# Substitutions in a nanobody against Bacillota acylphosphatase

Target, acylphosphatase from Bacillota: MVLRYHMLVSGLVQGVGFRYFVWQNALRLHLTGWVKNLDSGDVELEAEGPADQLDTFIKQVEKGSRFSRVEFVKVDAIEPTHSHSFEILN

Starting nanobody: QVQLQESGGGSVQAGGSLRLSCVASGSDIRINIADWYRQAPGKQRELVAGIASLGLTEYGDFVKGRFTISRDNAKNTVYLQMDSLKPEDTAVYYCAALIGSPRIPEGEYWGHGTQVTVSS

The two are predicted to dock like this:
Amino acid sequence: MVLRYHMLVSGLVQGVGFRYFVWQNALRLHLTGWVKNLDSGDVELEAEGPADQLDTFIKQVEKGSRFSRVEFVKVDAIEPTHSHSFEILN
Amino acid sequence: QVQLQESGGGSVQAGGSLRLSCVASGSDIRINIADWYRQAPGKQRELVAGIASLGLTEYGDFVKGRFTISRDNAKNTVYLQMDSLKPEDTAVYYCAALIGSPRIPEGEYWGHGTQVTVSS
Repeated sequence: MVLRYHMLVSGLVQGVGFRYFVWQNALRLHLTGWVKNLDSGDVELEAEGPADQLDTFIKQVEKGSRFSRVEFVKVDAIEPTHSHSFEILN
Repeated sequence: QVQLQESGGGSVQAGGSLRLSCVASGSDIRINIADWYRQAPGKQRELVAGIASLGLTEYGDFVKGRFTISRDNAKNTVYLQMDSLKPEDTAVYYCAALIGSPRIPEGEYWGHGTQVTVSS
């Protein structure tokens, strides 16, 4: 079953390689979507794929990358868009 | 194209100091995370130090306060100040960095390495 999530990640998540970390993990799990930095200091992303891969991906995002400190992750289910790649948008 | 170039390696007596530099060249680039790694013959490559764009740092356990990583964002340069050098610090030191810009996706880059030799 293919799902799509919108996620908002708060904490020390910009300037620490976090978007690259997200992109790498999405590719390893064969997810599609995108990730970007927001002016607020948060990171915003959408990820689409099989439910079990998405569950793994969310746990990786919650743990974070080197130098990062993830304080909060808001996850919302949204309609799949049938995307074909995962991109860093900024 | 983006390139990393190490400099500052060489031979020094035990107890001495060296300062390594890693310059990132390229148009309109930014260094995100940068690391120094080292590899001695017959050993696995190991992290010496890392630094994030906001100045957060980490060090390998063996460093024990002897080395300091720093950066100069205006010069796209990362430094490794190595003090109280020991013969076991003898290795090739590699600079690695995550580099990109708003127009160029971030990617991993590696320098060619610089030899550090510490004599007893």

Every structure, gain, loss and tie described here was computed rather than measured.

## p.Ser53Lys and p.Leu98Arg

With p.Ser53Lys and p.Leu98Arg, computed binding fell sharply from the starting nanobody, the first template. Binder Ser53 in CDR2 had hydrogen-bonded to target Gly15, and binder Leu98 in CDR3 had rested against target Tyr20. Long, charged side chains may suit these spots poorly, but no reliable complex emerged to show why.

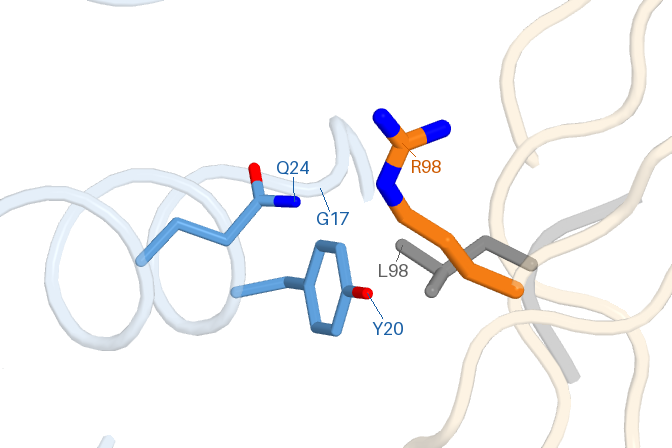
Binder p.Leu98Arg (old side chain gray, new orange) with target Gly17, Tyr20 and Gln24 (blue). In every panel, a dashed line is a polar contact in that particular model; some don't hold up in repeat predictions, and the text doesn't count them.

## p.Leu56Ile and p.Glu58Phe

The design carrying p.Leu56Ile and p.Glu58Phe greatly underperformed the template in silico. Both original CDR2 residues had contacted target Phe67, and the glutamate had formed a salt bridge with target Arg66. The new binding geometry was uncertain, though phenylalanine could not have kept that charge pair.

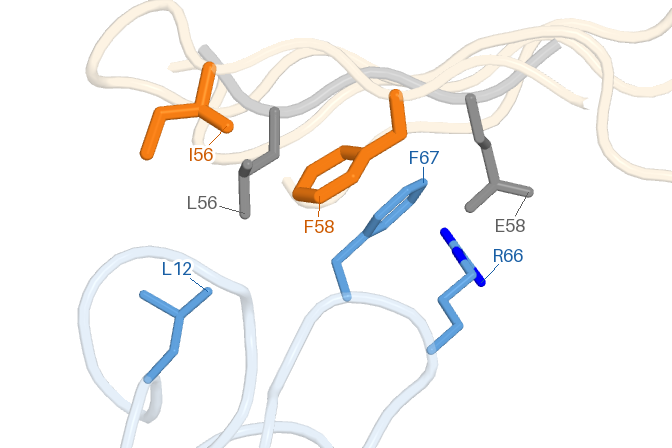
Binder p.Leu56Ile and p.Glu58Phe with target Leu12, Arg66 and Phe67.

## p.Ser53Tyr and p.Leu56Tyr

After p.Ser53Tyr and p.Leu56Tyr, the modelled interface deteriorated badly. Binder Tyr56 reached target Leu12 as well as Phe67, and CDR3 gained hydrogen bonds to target Tyr20. However, binder positions 53 and 32 lost their hydrogen bonds to the backbone of target Gly15 and Gly17, which may have outweighed those gains.

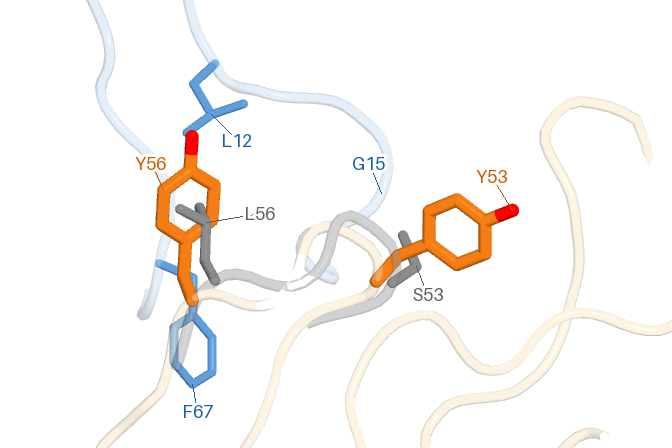
Binder p.Ser53Tyr and p.Leu56Tyr with target Leu12, Gly15 and Phe67.

## p.Gly100Gln and p.Glu108Leu

With p.Gly100Gln and p.Glu108Leu, computed binding went up, and this design became the template. Where glycine had made no lasting contact, binder Gln100 hydrogen-bonded to target Arg19 and the backbone of target Asn90. Binder Leu108 settled against target Tyr20, which glutamate had only grazed. An amide can both donate and accept hydrogen bonds, and leucine suits an aromatic face, so either CDR3 substitution could have helped.

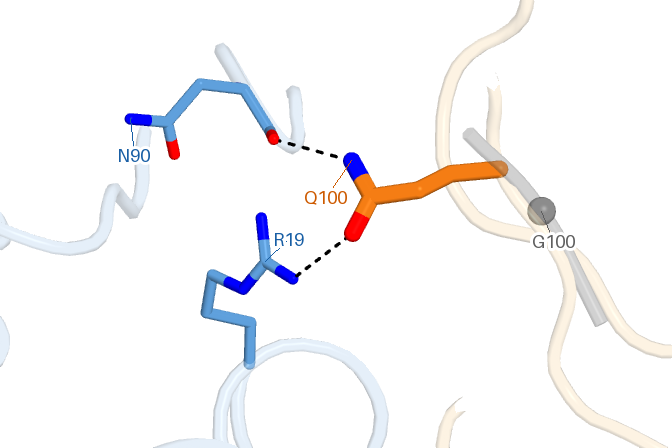
Binder p.Gly100Gln with target Arg19 and Asn90.

## p.Gly50Tyr and p.Leu108Trp

Combining p.Gly50Tyr and p.Leu108Trp made the nanobody far less likely to bind than the new template, by the model. Binder Gly50 had lain just at the edge of target Arg66 and Phe67, and binder Leu108 against target Tyr20. The large rings may have crowded the interface, but their placement remained unresolved.

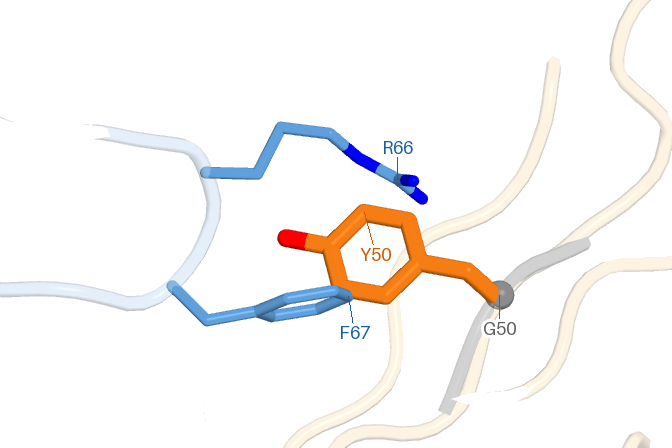
Binder p.Gly50Tyr, overlaid on the template's pose, with target Arg66 and Phe67.

## p.Asp35Leu and p.Glu58Asp

The substitutions p.Asp35Leu and p.Glu58Asp sent computed binding steeply down. Both original acids had formed salt bridges with target Arg66. Removing one charge and shortening the other's reach plausibly undid that arrangement, although there was no dependable structure to inspect.

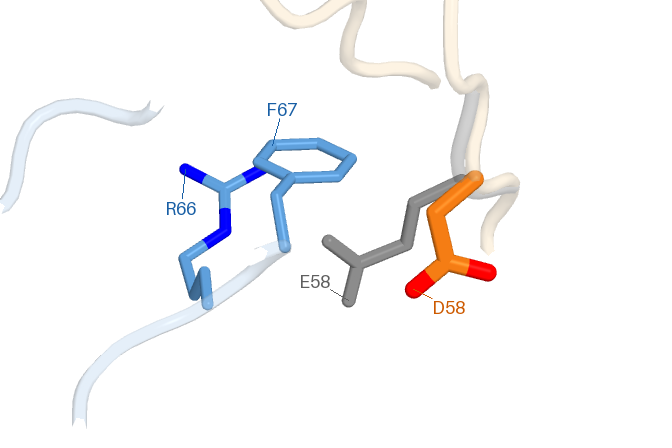
Binder p.Glu58Asp, overlaid on the template's pose, with target Arg66 and Phe67.

## p.Gly50Lys and p.Gln100Ile

With p.Gly50Lys and p.Gln100Ile, the design underperformed severely in silico. It could not be placed on the target with confidence. Lysine would probably have brought positive charge near target Arg66, while isoleucine lacked the amide suited to bonding with target Arg19 and Asn90.

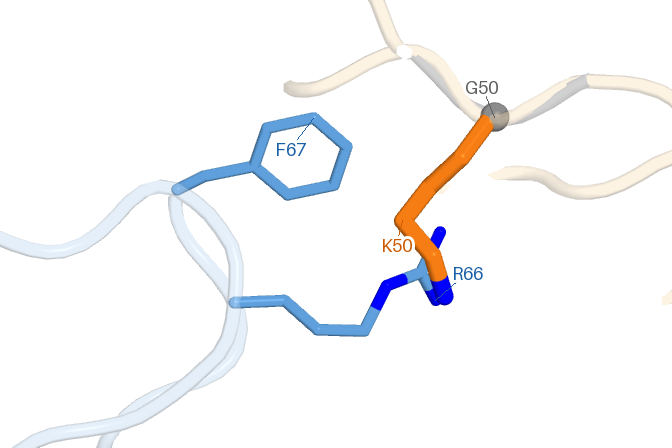
Binder p.Gly50Lys, overlaid on the template's pose, with target Arg66 and Phe67.

## p.Ser53Asp and p.Glu106Tyr

Following p.Ser53Asp and p.Glu106Tyr, computed binding went down. Binder Asp53 kept the backbone-to-backbone hydrogen bond with target Gly15 but lost serine's additional bond, presumably for want of a hydroxyl donor. Binder position 106 traded a salt bridge with target Arg19 for packing against target Tyr20 and Ile88. Binder Asn32 also lost contacts with target Gly15 and Val16.

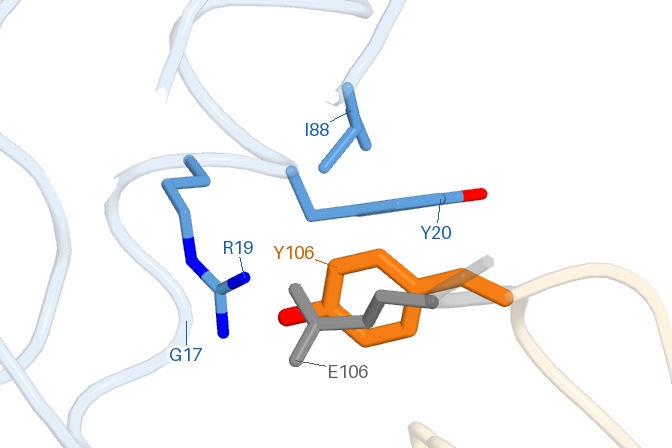
Binder p.Glu106Tyr with target Arg19, Tyr20 and Ile88.

## p.Ile33Val and p.Ile51Tyr

The pair p.Ile33Val and p.Ile51Tyr left computed binding about level, and the template stayed. Binder Val33 in CDR1 still met target Val16 and Phe67 but no longer Gly17, while either residue at binder position 51 only brushed target Phe67. Hydrogen bonds to the target's Gly15–Gly17 loop were lost, perhaps offset by new CDR3 packing against target Arg19, Leu89 and Asn90.

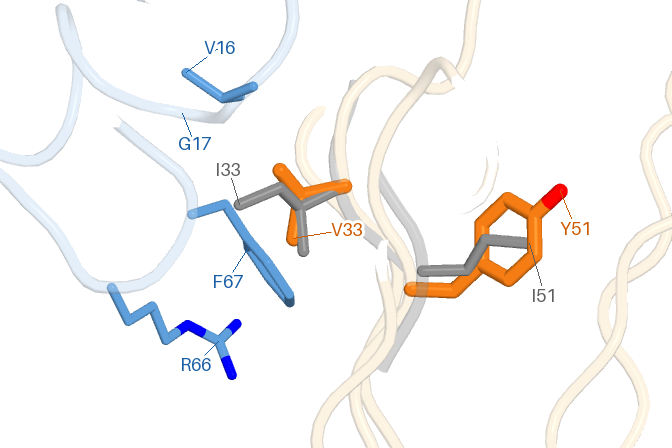
Binder p.Ile33Val and p.Ile51Tyr with target Val16, Gly17 and Phe67.

## p.Ala52Val and p.Leu108Arg

With p.Ala52Val and p.Leu108Arg, the modelled interface deteriorated greatly. Binder Val52 retained alanine's contact with target Phe67, but binder Asn32 and Ser53 lost some of their hold on the target's Gly15–Gly17 loop. Binder Arg108 hardly reached target Tyr20, giving up leucine's nonpolar packing. Either substitution could have been responsible.

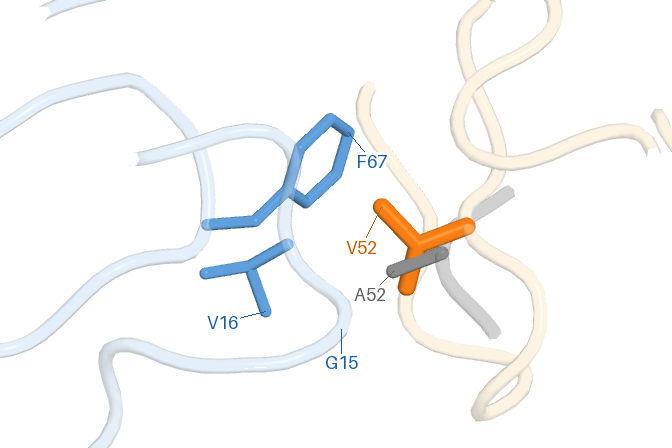
Binder p.Ala52Val with target Gly15, Val16 and Phe67.

## p.Ile33Val and p.Glu106Ile

The design with p.Ile33Val and p.Glu106Ile outperformed the template in silico and replaced it. Binder Val33 again contacted target Val16 and Phe67, while binder Ile106 leaned on target Ile88 in place of the salt bridge to target Arg19. Hydrogen bonds to target Val16 and Asn90 disappeared. Since the valine had also appeared in a neutral design, hydrophobic packing at binder position 106 seemed the likelier benefit, though it was not isolated.

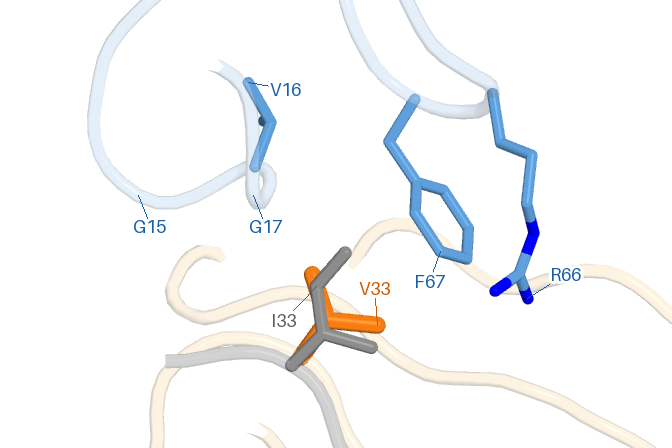
Binder p.Ile33Val with target Val16, Gly17 and Phe67.

## p.Gln100Thr and p.Pro105Ala

Introducing p.Gln100Thr and p.Pro105Ala made little difference in silico, and neither was kept. The shorter binder Thr100 lost glutamine's hydrogen bond to target Arg19. Possibly in compensation, binder Ala105 nestled against target Ile88 and Asn90, where proline had only skimmed the former, and binder Ile106 gained contact with target Tyr20.

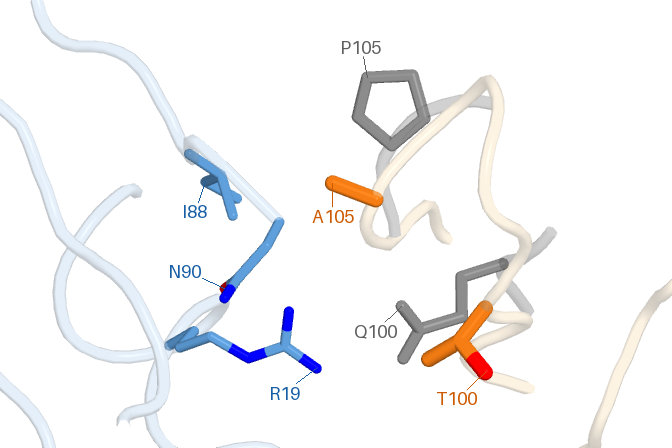
Binder p.Gln100Thr and p.Pro105Ala with target Arg19, Ile88 and Asn90.

## p.Leu54Asn and p.Ile106Leu

After p.Leu54Asn and p.Ile106Leu, the modelled interface improved, and both entered the template. Binder Asn54 lightly touched target Leu12 and Val16, where leucine had had no stable partner. Binder Leu106 kept target Ile88 and added packing against target Arg19, perhaps because it branches farther from the backbone than isoleucine. Binder Ala52 also reached target Val16, and binder Gln100 regained its bond to target Asn90.

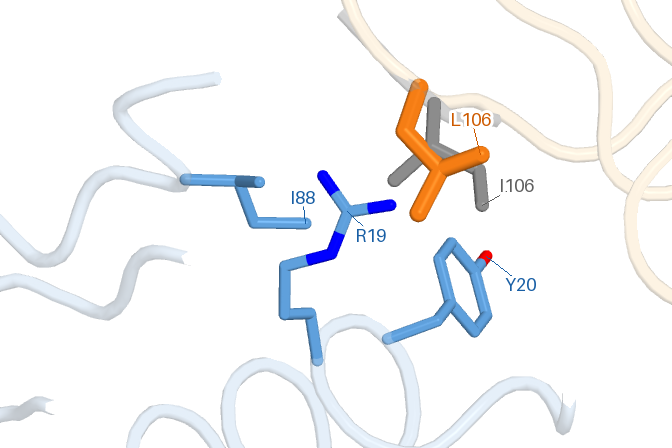
Binder p.Ile106Leu with target Arg19, Tyr20 and Ile88.

## p.Ile51Leu and p.Ala52Val

With p.Ile51Leu and p.Ala52Val, binding became much less likely, by the model. Both positions kept their contacts, yet binder Asn32 lost its interactions with target Gly15 and Gly17, and binder Ser53 its backbone pairing with target Gly15. Similar losses had accompanied the same valine earlier, suggesting that its extra bulk displaced neighbouring residues.

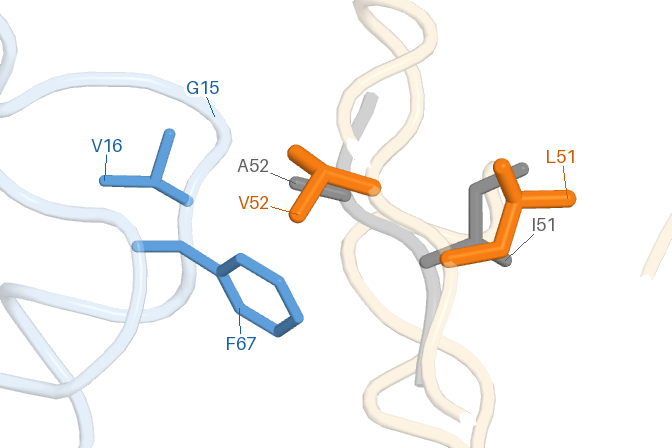
Binder p.Ile51Leu and p.Ala52Val with target Gly15, Val16 and Phe67.

## p.Gly50Asp and p.Leu56Phe

Pairing p.Gly50Asp with p.Leu56Phe drove computed binding far down. Binder Asp50 gained a salt bridge with target Arg66, and both new residues lay against target Phe67. Meanwhile, binder Ala52 lost target Val16 and binder Leu106 lost target Ile88. The larger side chains may have shifted the overall fit despite the attractive charge pair.

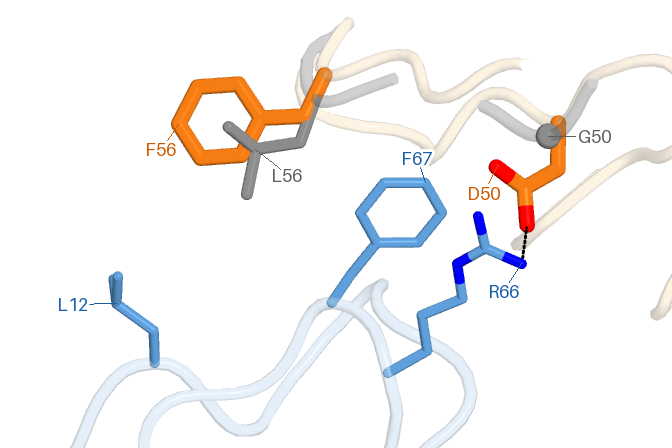
Binder p.Gly50Asp and p.Leu56Phe with target Leu12, Arg66 and Phe67.

## p.Asp35Trp and p.Gly107Ile

The p.Asp35Trp and p.Gly107Ile design underperformed by a wide margin in silico. Binder Trp35 gave up the salt bridge to target Arg66 for a glancing contact with target Phe67, a likely cost. Binder Ile107 lost glycine's faint contact with target Tyr20, and binder Gln100 let go of target Asn90.

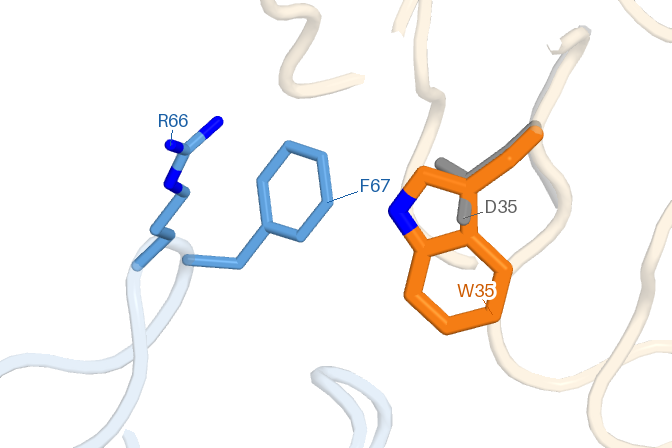
Binder p.Asp35Trp with target Arg66 and Phe67.

## p.Leu98Ile and p.Gln100Thr

With p.Leu98Ile and p.Gln100Thr, the modelled interface deteriorated sharply. Binder Ile98 still met target Tyr20, but binder Thr100 lost the hydrogen bonds to target Arg19 and Asn90. Threonine had been tolerated alongside p.Pro105Ala in an earlier background, so these contacts did not fully explain the size of the drop.

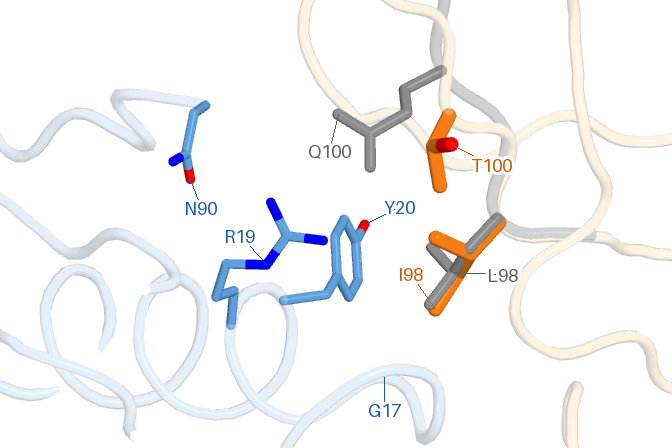
Binder p.Leu98Ile and p.Gln100Thr with target Arg19, Tyr20 and Asn90.

## p.Ser53Trp and p.Gln100Arg

Together, p.Ser53Trp and p.Gln100Arg lowered computed binding. Binder Trp53 preserved backbone pairing with target Gly15 but lacked serine's extra hydrogen bond. Binder Arg100 replaced glutamine's bonds with a probably repulsive charge beside target Arg19. Binder Leu106 gained a backbone bond to target Asn90 but left target Ile88.

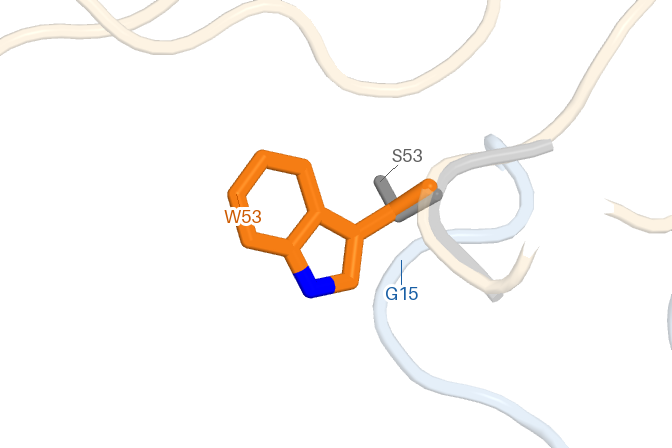
Binder p.Ser53Trp with target Gly15.

## The final design and what the predictions favored

The best design carried p.Ile33Val, p.Leu54Asn, p.Gly100Gln, p.Glu106Leu and p.Glu108Leu. It far outperformed the starting nanobody in silico, with a confidently predicted interface.

Final sequence: QVQLQESGGGSVQAGGSLRLSCVASGSDIRINVADWYRQAPGKQRELVAGIASNGLTEYGDFVKGRFTISRDNAKNTVYLQMDSLKPEDTAVYYCAALIQSPRIPLGLYWGHGTQVTVSS

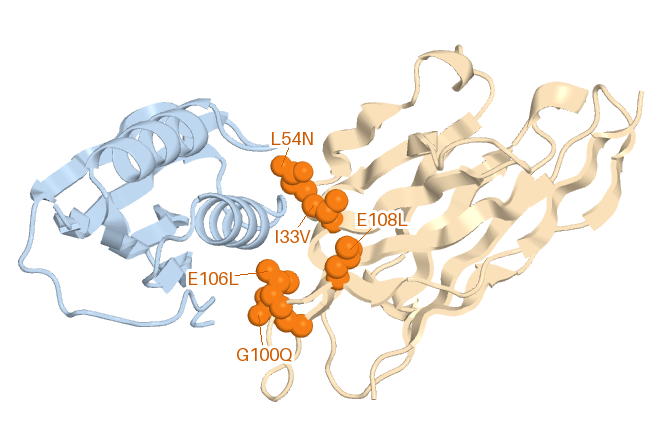
The final complex, with the target pale blue, the binder pale orange and substituted side chains as orange spheres.

In CDR1 and CDR2, the predictions favored keeping the binder's acidic Asp35 and Glu58 beside target Arg66, and its modest nonpolar Val33, Ala52 and Leu56 around the target's Val16–Phe67 patch. The binder's small polar Asn32 and Ser53 supplied hydrogen bonds to the target's Gly15–Gly17 backbone.

In CDR3, they favored an amide at binder position 100 for target Arg19 and Asn90, leucines at binder positions 98 and 108 for target Tyr20, and another at 106 for target Arg19 and Ile88.

Because substitutions came in pairs, individual blame remained an inference. Still, the predictions argued against enlarging binder Gly50 or Ala52, replacing binder Asp35, Ser53, Leu56, Glu58 or Leu98, and adding positive charge near target Arg19, Tyr20 or Arg66.